Side-chain edits in a nanobody against a yeast EH domain

The target is an EH domain from EH domain-containing and endocytosis protein 1 of Saccharomyces cerevisiae.

Target sequence: DIAKFSQLFDRTAKGAQTVAGDKAKDIFLKARLPNQTLGEIWALCDRDASGVLDKSEFIMAMYLIQLCMSHHPSMNTPPAVLPTQLWDSIRLE

Starting nanobody: QLQLVESGGGLVQAGGSMRLSCAASRNIINYAFGWHRQAPGKQRELVAKITSTGITYADSVKGRFTISRDNTKNTVYLQMNSLKVEDTAVYYCAAFDLDIFTQYWGQGTQVTVSS

The predicted pose of the binder on its target:
Amino acid sequence: DIAKFSQLFDRTAKGAQTVAGDKAKDIFLKARLPNQTLGEIWALCDRDASGVLDKSEFIMAMYLIQLCMSHHPSMNTPPAVLPTQLWDSIRLE
Amino acid sequence: QLQLVESGGGLVQAGGSMRLSCAASRNIINYAFGWHRQAPGKQRELVAKITSTGITYADSVKGRFTISRDNTKNTVYLQMNSLKVEDTAVYYCAAFDLDIFTQYWGQGTQVTVSS
């Protein structure tokens, strides 16, 4: 799944090092999660609060979206803090 | 369009305290906020971030700076204690709209810490 998300980032960013929020939102809305949940995932992943996501941050966001989708809709709340080990697990390549 | 106006900056002695304010032009409930700073010749860096899930600080300011928000006044604050000369920078308020995924920036306020 990391490789699929990496390829999606590459197509979306079209050579840029980051993806802006409006572009990312188009992708995120396909998950049918509440907008508040998607916004909270964004805020967790945008580590610099810059309004854009780099590749690792995008992959983390997609992973968290996928995780939230695997839970019942009534409990679609992301964790309050992302552990360093989780960031390390998606830094591959 | 959300408008952000920073205030409270100025000159302060090292070891002193200062509180910055970021006044928003509308209700702030659906926004995440951050304070950033940019010293001369350096890249802009995140100082503190406040979201619905928690607060994050840069390592360089942990224990000295506190971010807070007052939804009734549509204002976000940065309390800065034990100020150091290296804290000298222009401080910017940033807001991210959690519904439309758009980031807004204020024009900045200068903080100068003298020894």
């Amino acid at each position: 799944d990391i490789a699929k998300f990496s390829q999606l980032f590459d197509r979306t960013a079209k050579g840029a090092q980051t993806v802006a929020g409006d572009k990312a939102k188009d992708i995120f809305l396909k998950a049918r999660l509440p907008n508040q949940t998607l916004g909270e995932i964004w805020a967790l992943c945008d580590r610099d609060a810059s309004g854009v996501l780099d590749k690792s941050e995008f992959i983390m966001a997609m992973y968290l979206i996928q995780l939230c989708m695997s839970h019942h809709p009534s409990m679609n709340t992301p964790p309050a803090v992302l552990p360093t080990q989780l960031w390390d697990s998606i830094r591959l390549e | 369009q959300l408008q952000l106006v920073e205030s409270g900056g100025g000159l302060v002695q090292a070891g002193g305290s200062m509180r910055l304010s970021c006044a928003a032009s509308r209700n702030i409930i659906n926004y995440a906020f951050g304070w950033h700073r940019q010293a001369p010749g350096k890249q802009r860096e995140l100082v503190a971030k406040i979201t619905s899930t928690g607060i994050t600080y840069a390592d360089s300011v942990k224990g000295r700076f506190t971010i807070s928000r007052d939804n009734t006044k549509n204002t976000v604050y940065l309390q800065m204690n034990s100020l150091k000369v290296e804290d000298t920078a222009v401080y910017y308020c940033a807001a991210f709209d959690l519904d439309i995924f758009t980031q807004y920036w204020g024009q900045g306020t200068q903080v100068t810490v003298s020894s």

The site includes a helical surface around target K25, F28, E40 and W42, a loop from D46 to G51, and another from T77 to A80. Numbering is sequential along each chain, without an antibody scheme. All structures and binding effects here are computed, and none has been measured. Each mutant is compared with the parent sequence, the best design up to that point.

Mutant 1. What does D99W, in the binder's CDR3, do to binding?

Result: It probably diminishes predicted binding. Binder D99 hydrogen-bonds through its backbone to target K25. The tryptophan loses that bond, instead lying against target N35 and hydrogen-bonding to Q36. Accommodating the large ring may draw the loop away from K25. The edit is not kept.

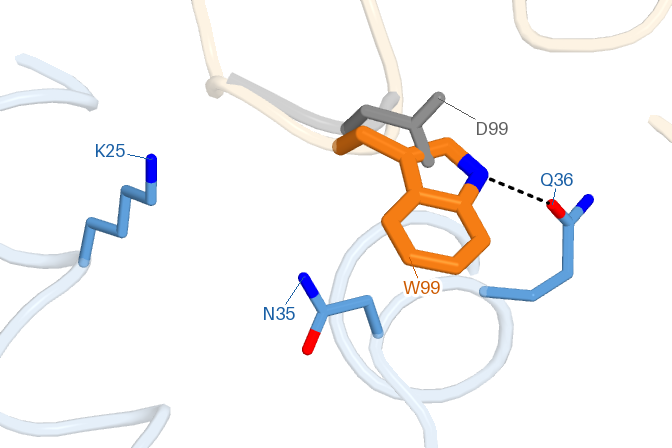
D99W near target K25, N35 and Q36, with the old side chain gray, the new one orange and target residues blue. These views use one predicted model apiece and draw its polar contacts as dashes; the discussion ignores those that don't recur across predictions.

Mutant 2. How does the binder respond to Y31F in CDR1 together with I100T in CDR3?

Result: Predicted binding is about the same. Neither ring at position 31 holds a steady contact, and both side chains at 100 only graze target K25. Binder T53 and Q103 gain hydrogen bonds to the target backbone at A80 and G51, respectively, without evident benefit. Neither edit is carried forward.

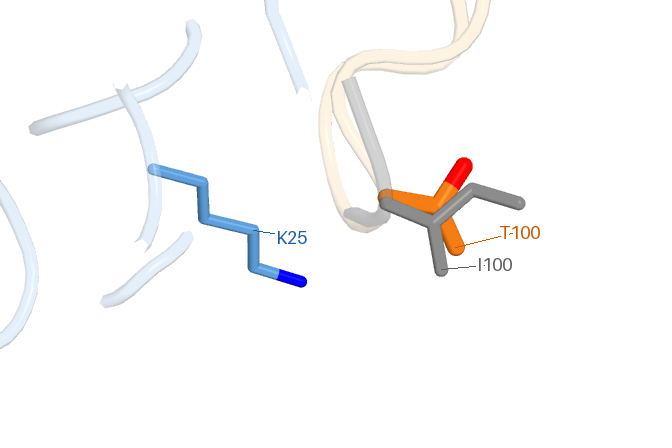
I100T beside target K25.

Mutant 3. What follows when T53V replaces a hydroxyl with a methyl group in CDR2?

Result: The edit is predicted to leave binding essentially unchanged. Threonine rests against target E40, whereas valine rests against A80, and binder T51 loses contact with target A43. The hydroxyl appears dispensable here, and the parent sequence stands.

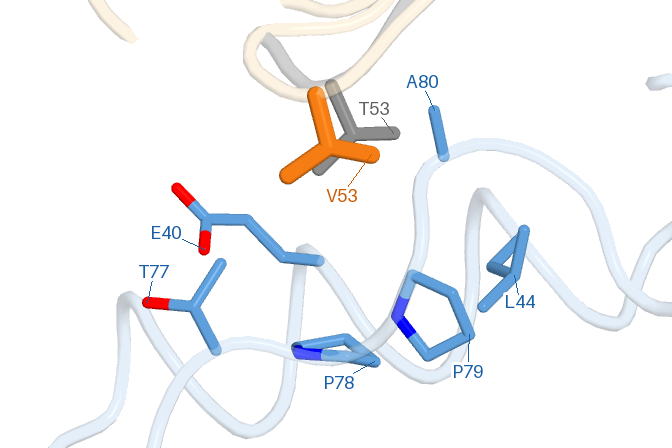
T53V among target E40, L44 and T77 to A80.

Mutant 4. What is the effect of K49L in CDR2 combined with F96L in CDR3?

Result: The pair is predicted to diminish binding greatly. In the parent sequence, K49 hydrogen-bonds to the backbone of target A43 and D46, while F96 lies against target W42 and G51. Leucine offers neither an amino group for those bonds nor a broad aromatic face. The mutant cannot be placed reliably on the target, so its contacts are unknown, and the loss cannot be assigned to either edit alone. Both are dropped.

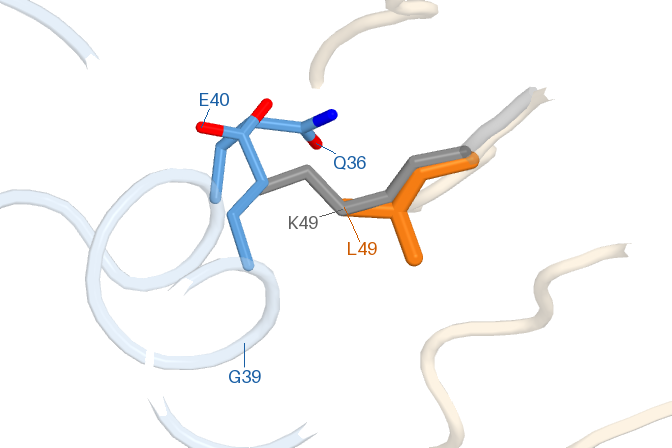
K49L, with the old binder laid onto the new pose, near target Q36, G39 and E40.

Mutant 5. How does a longer hydrocarbon side chain in CDR2, T53L, fare?

Result: Little change in binding is predicted. Leucine meets target E40 much as threonine does. Binder L98 gains contact with E40, while hydrogen bonds from binder H36 to target D48 and from binder D99 to target K25 disappear. These shifts seem to matter little overall, and T53 stays.

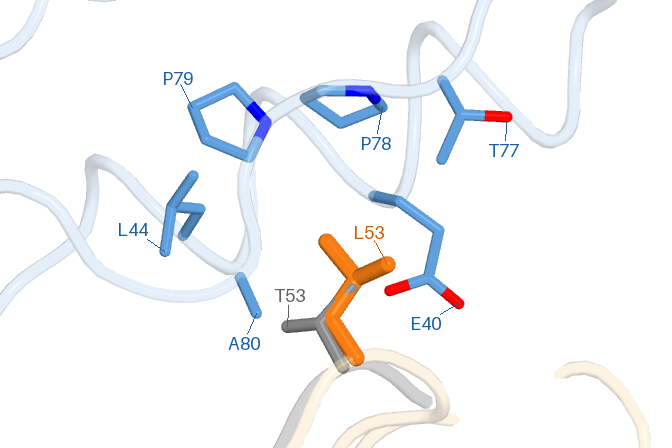
T53L with target E40, L44 and T77 to A80.

Mutant 6. What happens with Q103L in CDR3?

Result: This edit is predicted to diminish binding. Glutamine hydrogen-bonds to the backbone of target A49 and fits against S50 and G51. Leucine only brushes these residues, and binder K49 and F96 also lose packing against the same loop. Exposed backbone likely favors an amide partner over a hydrocarbon of similar size. Q103 is retained.

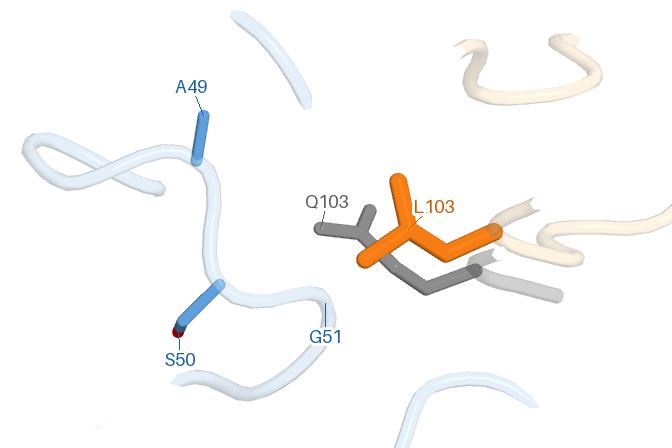
Q103L beside target A49, S50 and G51.

Mutant 7. What does A32Y in CDR1 do?

Result: It is predicted to boost binding. Alanine makes no lasting contact, but tyrosine hydrogen-bonds to target W42 and D46 and nestles against W42, A43 and A49. It appears to fill unused space, its ring suiting the nonpolar surface and its hydroxyl the polar groups. Binder F101 also gains a backbone-to-backbone hydrogen bond with target D22. A32Y joins the parent sequence.

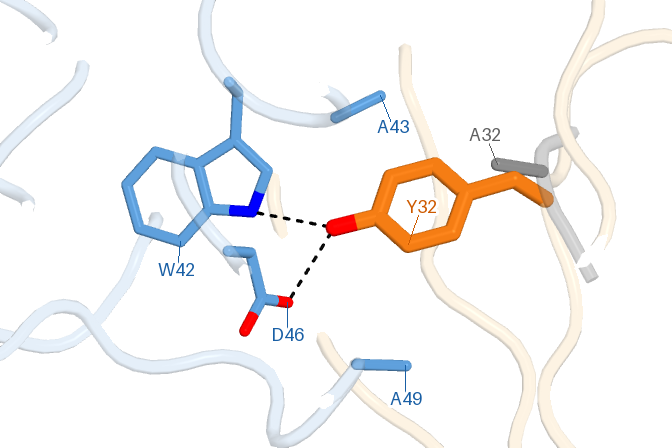
A32Y among target W42, A43, D46 and A49.

Mutant 8. What comes of placing tryptophans in CDR2 and CDR3 with T53W and I100W?

Result: Together they diminish predicted binding. T53, which now only skims target A80, gives way to a ring pressed against target E40, I41, L44 and P78. Position 100 remains at the margin. Meanwhile, binder Y32 loses its packing against target A49, and F101 its bond to target D22. The added bulk may unsettle the rest of the interface, though neither edit is isolated. Neither is kept.

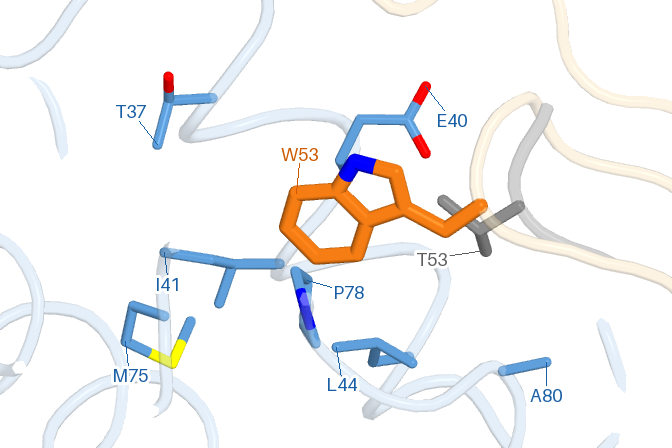
T53W with surrounding target residues, including E40, I41, L44 and P78.

Mutant 9. How does a positive charge in CDR2, T53R, affect binding?

Result: Binding is predicted to stay about level. Where threonine hardly reaches target A80, arginine lies against it, forms a salt bridge with E40 and hydrogen-bonds to the backbone of P78 and P79. Binder H36, however, loses its bond to target D48. That loss, or the cost of stripping water from charged groups, may offset the gains. The parent sequence is unchanged.

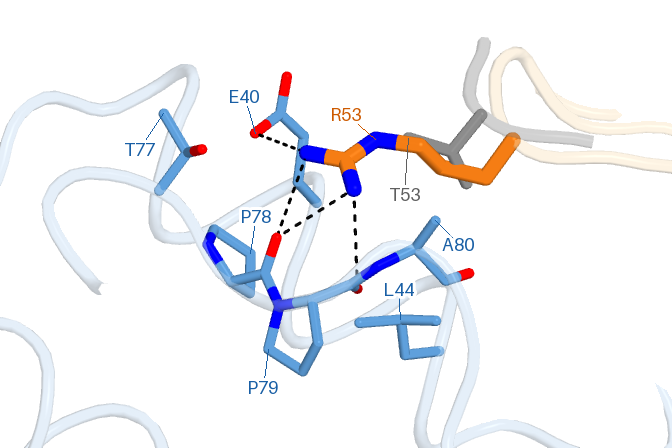
T53R near target E40, L44 and T77 to A80.

Mutant 10. What if T53W is paired with Q103S?

Result: Predicted binding is sharply diminished. The tryptophan lies against target E40 and A43. Serine loses glutamine's hydrogen bond to target A49 and scarcely reaches S50 and G51, plausibly because it is too short. Binder F96 also parts from target W42, and F101 from target G39 and D22. The outcome fits a need for glutamine at 103, as mutant 6 suggests, but either edit could contribute. Both are discarded.

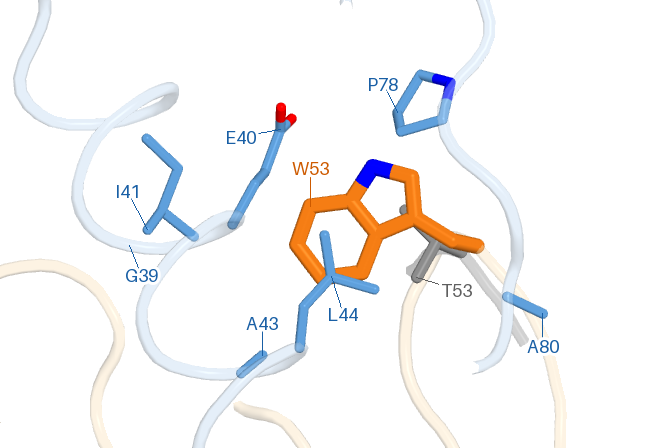
T53W with nearby target residues, including E40, A43, L44 and A80.

Mutant 11. What is the outcome of Y31F together with T53R?

Result: The combination is predicted to boost binding. Arginine replaces threonine's glancing contact with a salt bridge to target E40 and a hydrogen bond to the P78 backbone. Position 31 has no steady contact before or after. Since T53R alone is neutral in mutant 9, Y31F seems to matter in this setting, although it brings no gain alongside I100T in mutant 2. The contacts do not explain why. Both edits enter the parent sequence.

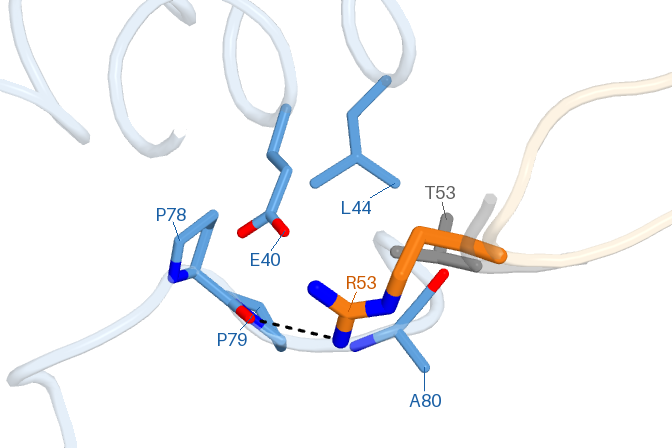
T53R beside target E40, L44, P78, P79 and A80.

Mutant 12. What does adding a methyl group in CDR2, G54A, do?

Result: A boost in binding is predicted. Glycine has no stable contact and alanine only grazes target A80, while binder Y32 gains packing against target D46. With so little direct contact, one possibility is that alanine restricts the flexible backbone and steadies the loop next to R53. G54A is carried forward.

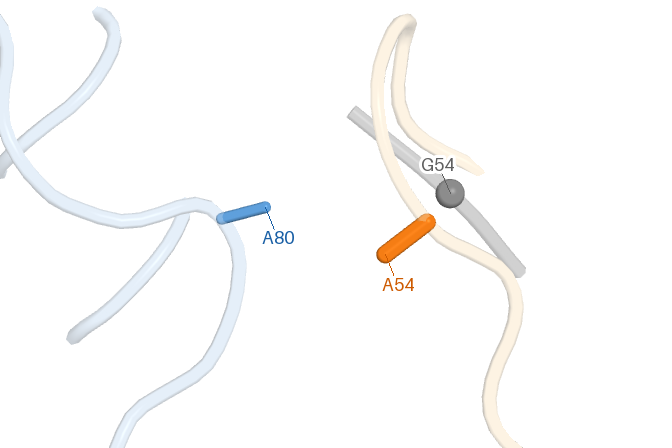
G54A beside target A80.

Mutant 13. How does this parent sequence respond to R53V?

Result: The edit is predicted to diminish binding. Here arginine lies along target E40 and A80 and hydrogen-bonds to the backbone of P78 and P79. Valine keeps only the A80 contact. It matches threonine in mutant 3, but in this background it apparently cannot replace arginine's reach and hydrogen bonding. R53 stays.

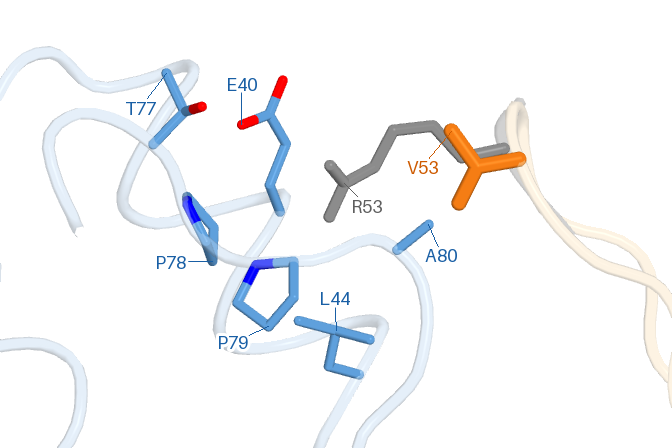
R53V among target E40, L44 and T77 to A80.

Mutant 14. What about a polar amide at the same position, R53N?

Result: Predicted binding diminishes slightly. Asparagine also retains only the contact with target A80, and binder H36 trades its hydrogen bond to target A49 for packing. Although asparagine can donate hydrogen bonds, it is probably too short to reach arginine's partners. The edit is not adopted.

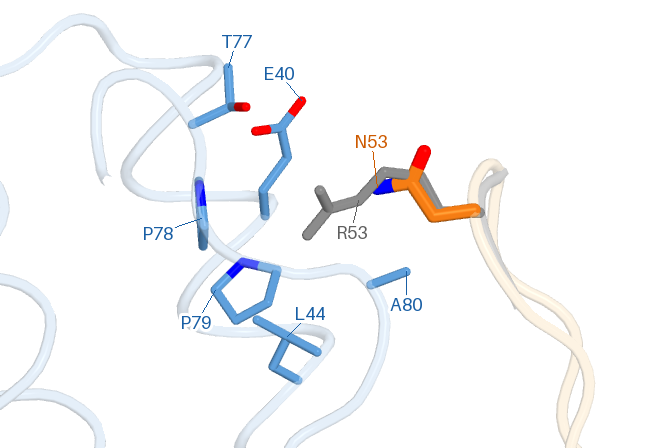
R53N with target E40, L44 and T77 to A80.

Mutant 15. What is the effect of F33M in CDR1?

Result: It is predicted to diminish binding by a large margin. Neither residue makes steady contact with the target, and the only contact lost is the backbone bond between binder F101 and target D22. That hardly explains so large an effect. Phenylalanine may support the binding loops from within the nanobody in a way that flexible methionine cannot. F33 is retained.

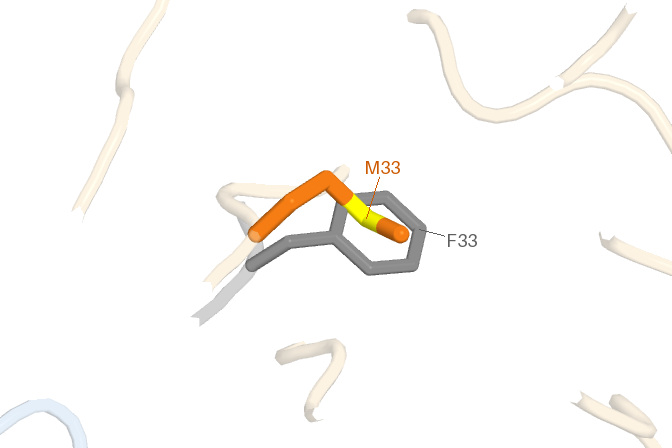
F33M, with no target residue close enough to be drawn.

The best design overall is mutant 12, carrying Y31F, A32Y, T53R and G54A. Together these edits are predicted to boost binding greatly over the start, with a confidently modelled interface.

Final sequence: QLQLVESGGGLVQAGGSMRLSCAASRNIINFYFGWHRQAPGKQRELVAKITSRAITYADSVKGRFTISRDNTKNTVYLQMNSLKVEDTAVYYCAAFDLDIFTQYWGQGTQVTVSS

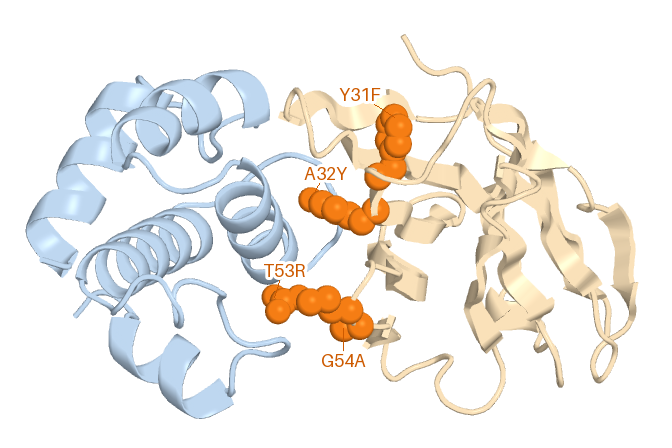
The final complex, with the target pale blue, the binder pale orange and side chains that differ from the start as orange spheres.

Against this target, the predictions favor aromatic side chains at binder positions 32, 96 and 101, gathered around target W42. Y32 adds hydrogen bonds, and F101 extends to target K25, F28 and L38. Along the target loop from D46 to G51, they favor side chains that hydrogen-bond to backbone, as binder H36, K49 and Q103 do. Near target E40 and P78 to A80, they favor a long, positively charged arginine at binder position 53, in the company of F31 and a small alanine at 54.

The predictions argue against replacing binder Q103 with leucine, changing K49 and F96 to leucine together, or shortening R53 in the final background. Every mutant with an added tryptophan fares worse or probably worse, despite its new contacts. They also favor keeping binder F33, even though it has no steady contact with the target.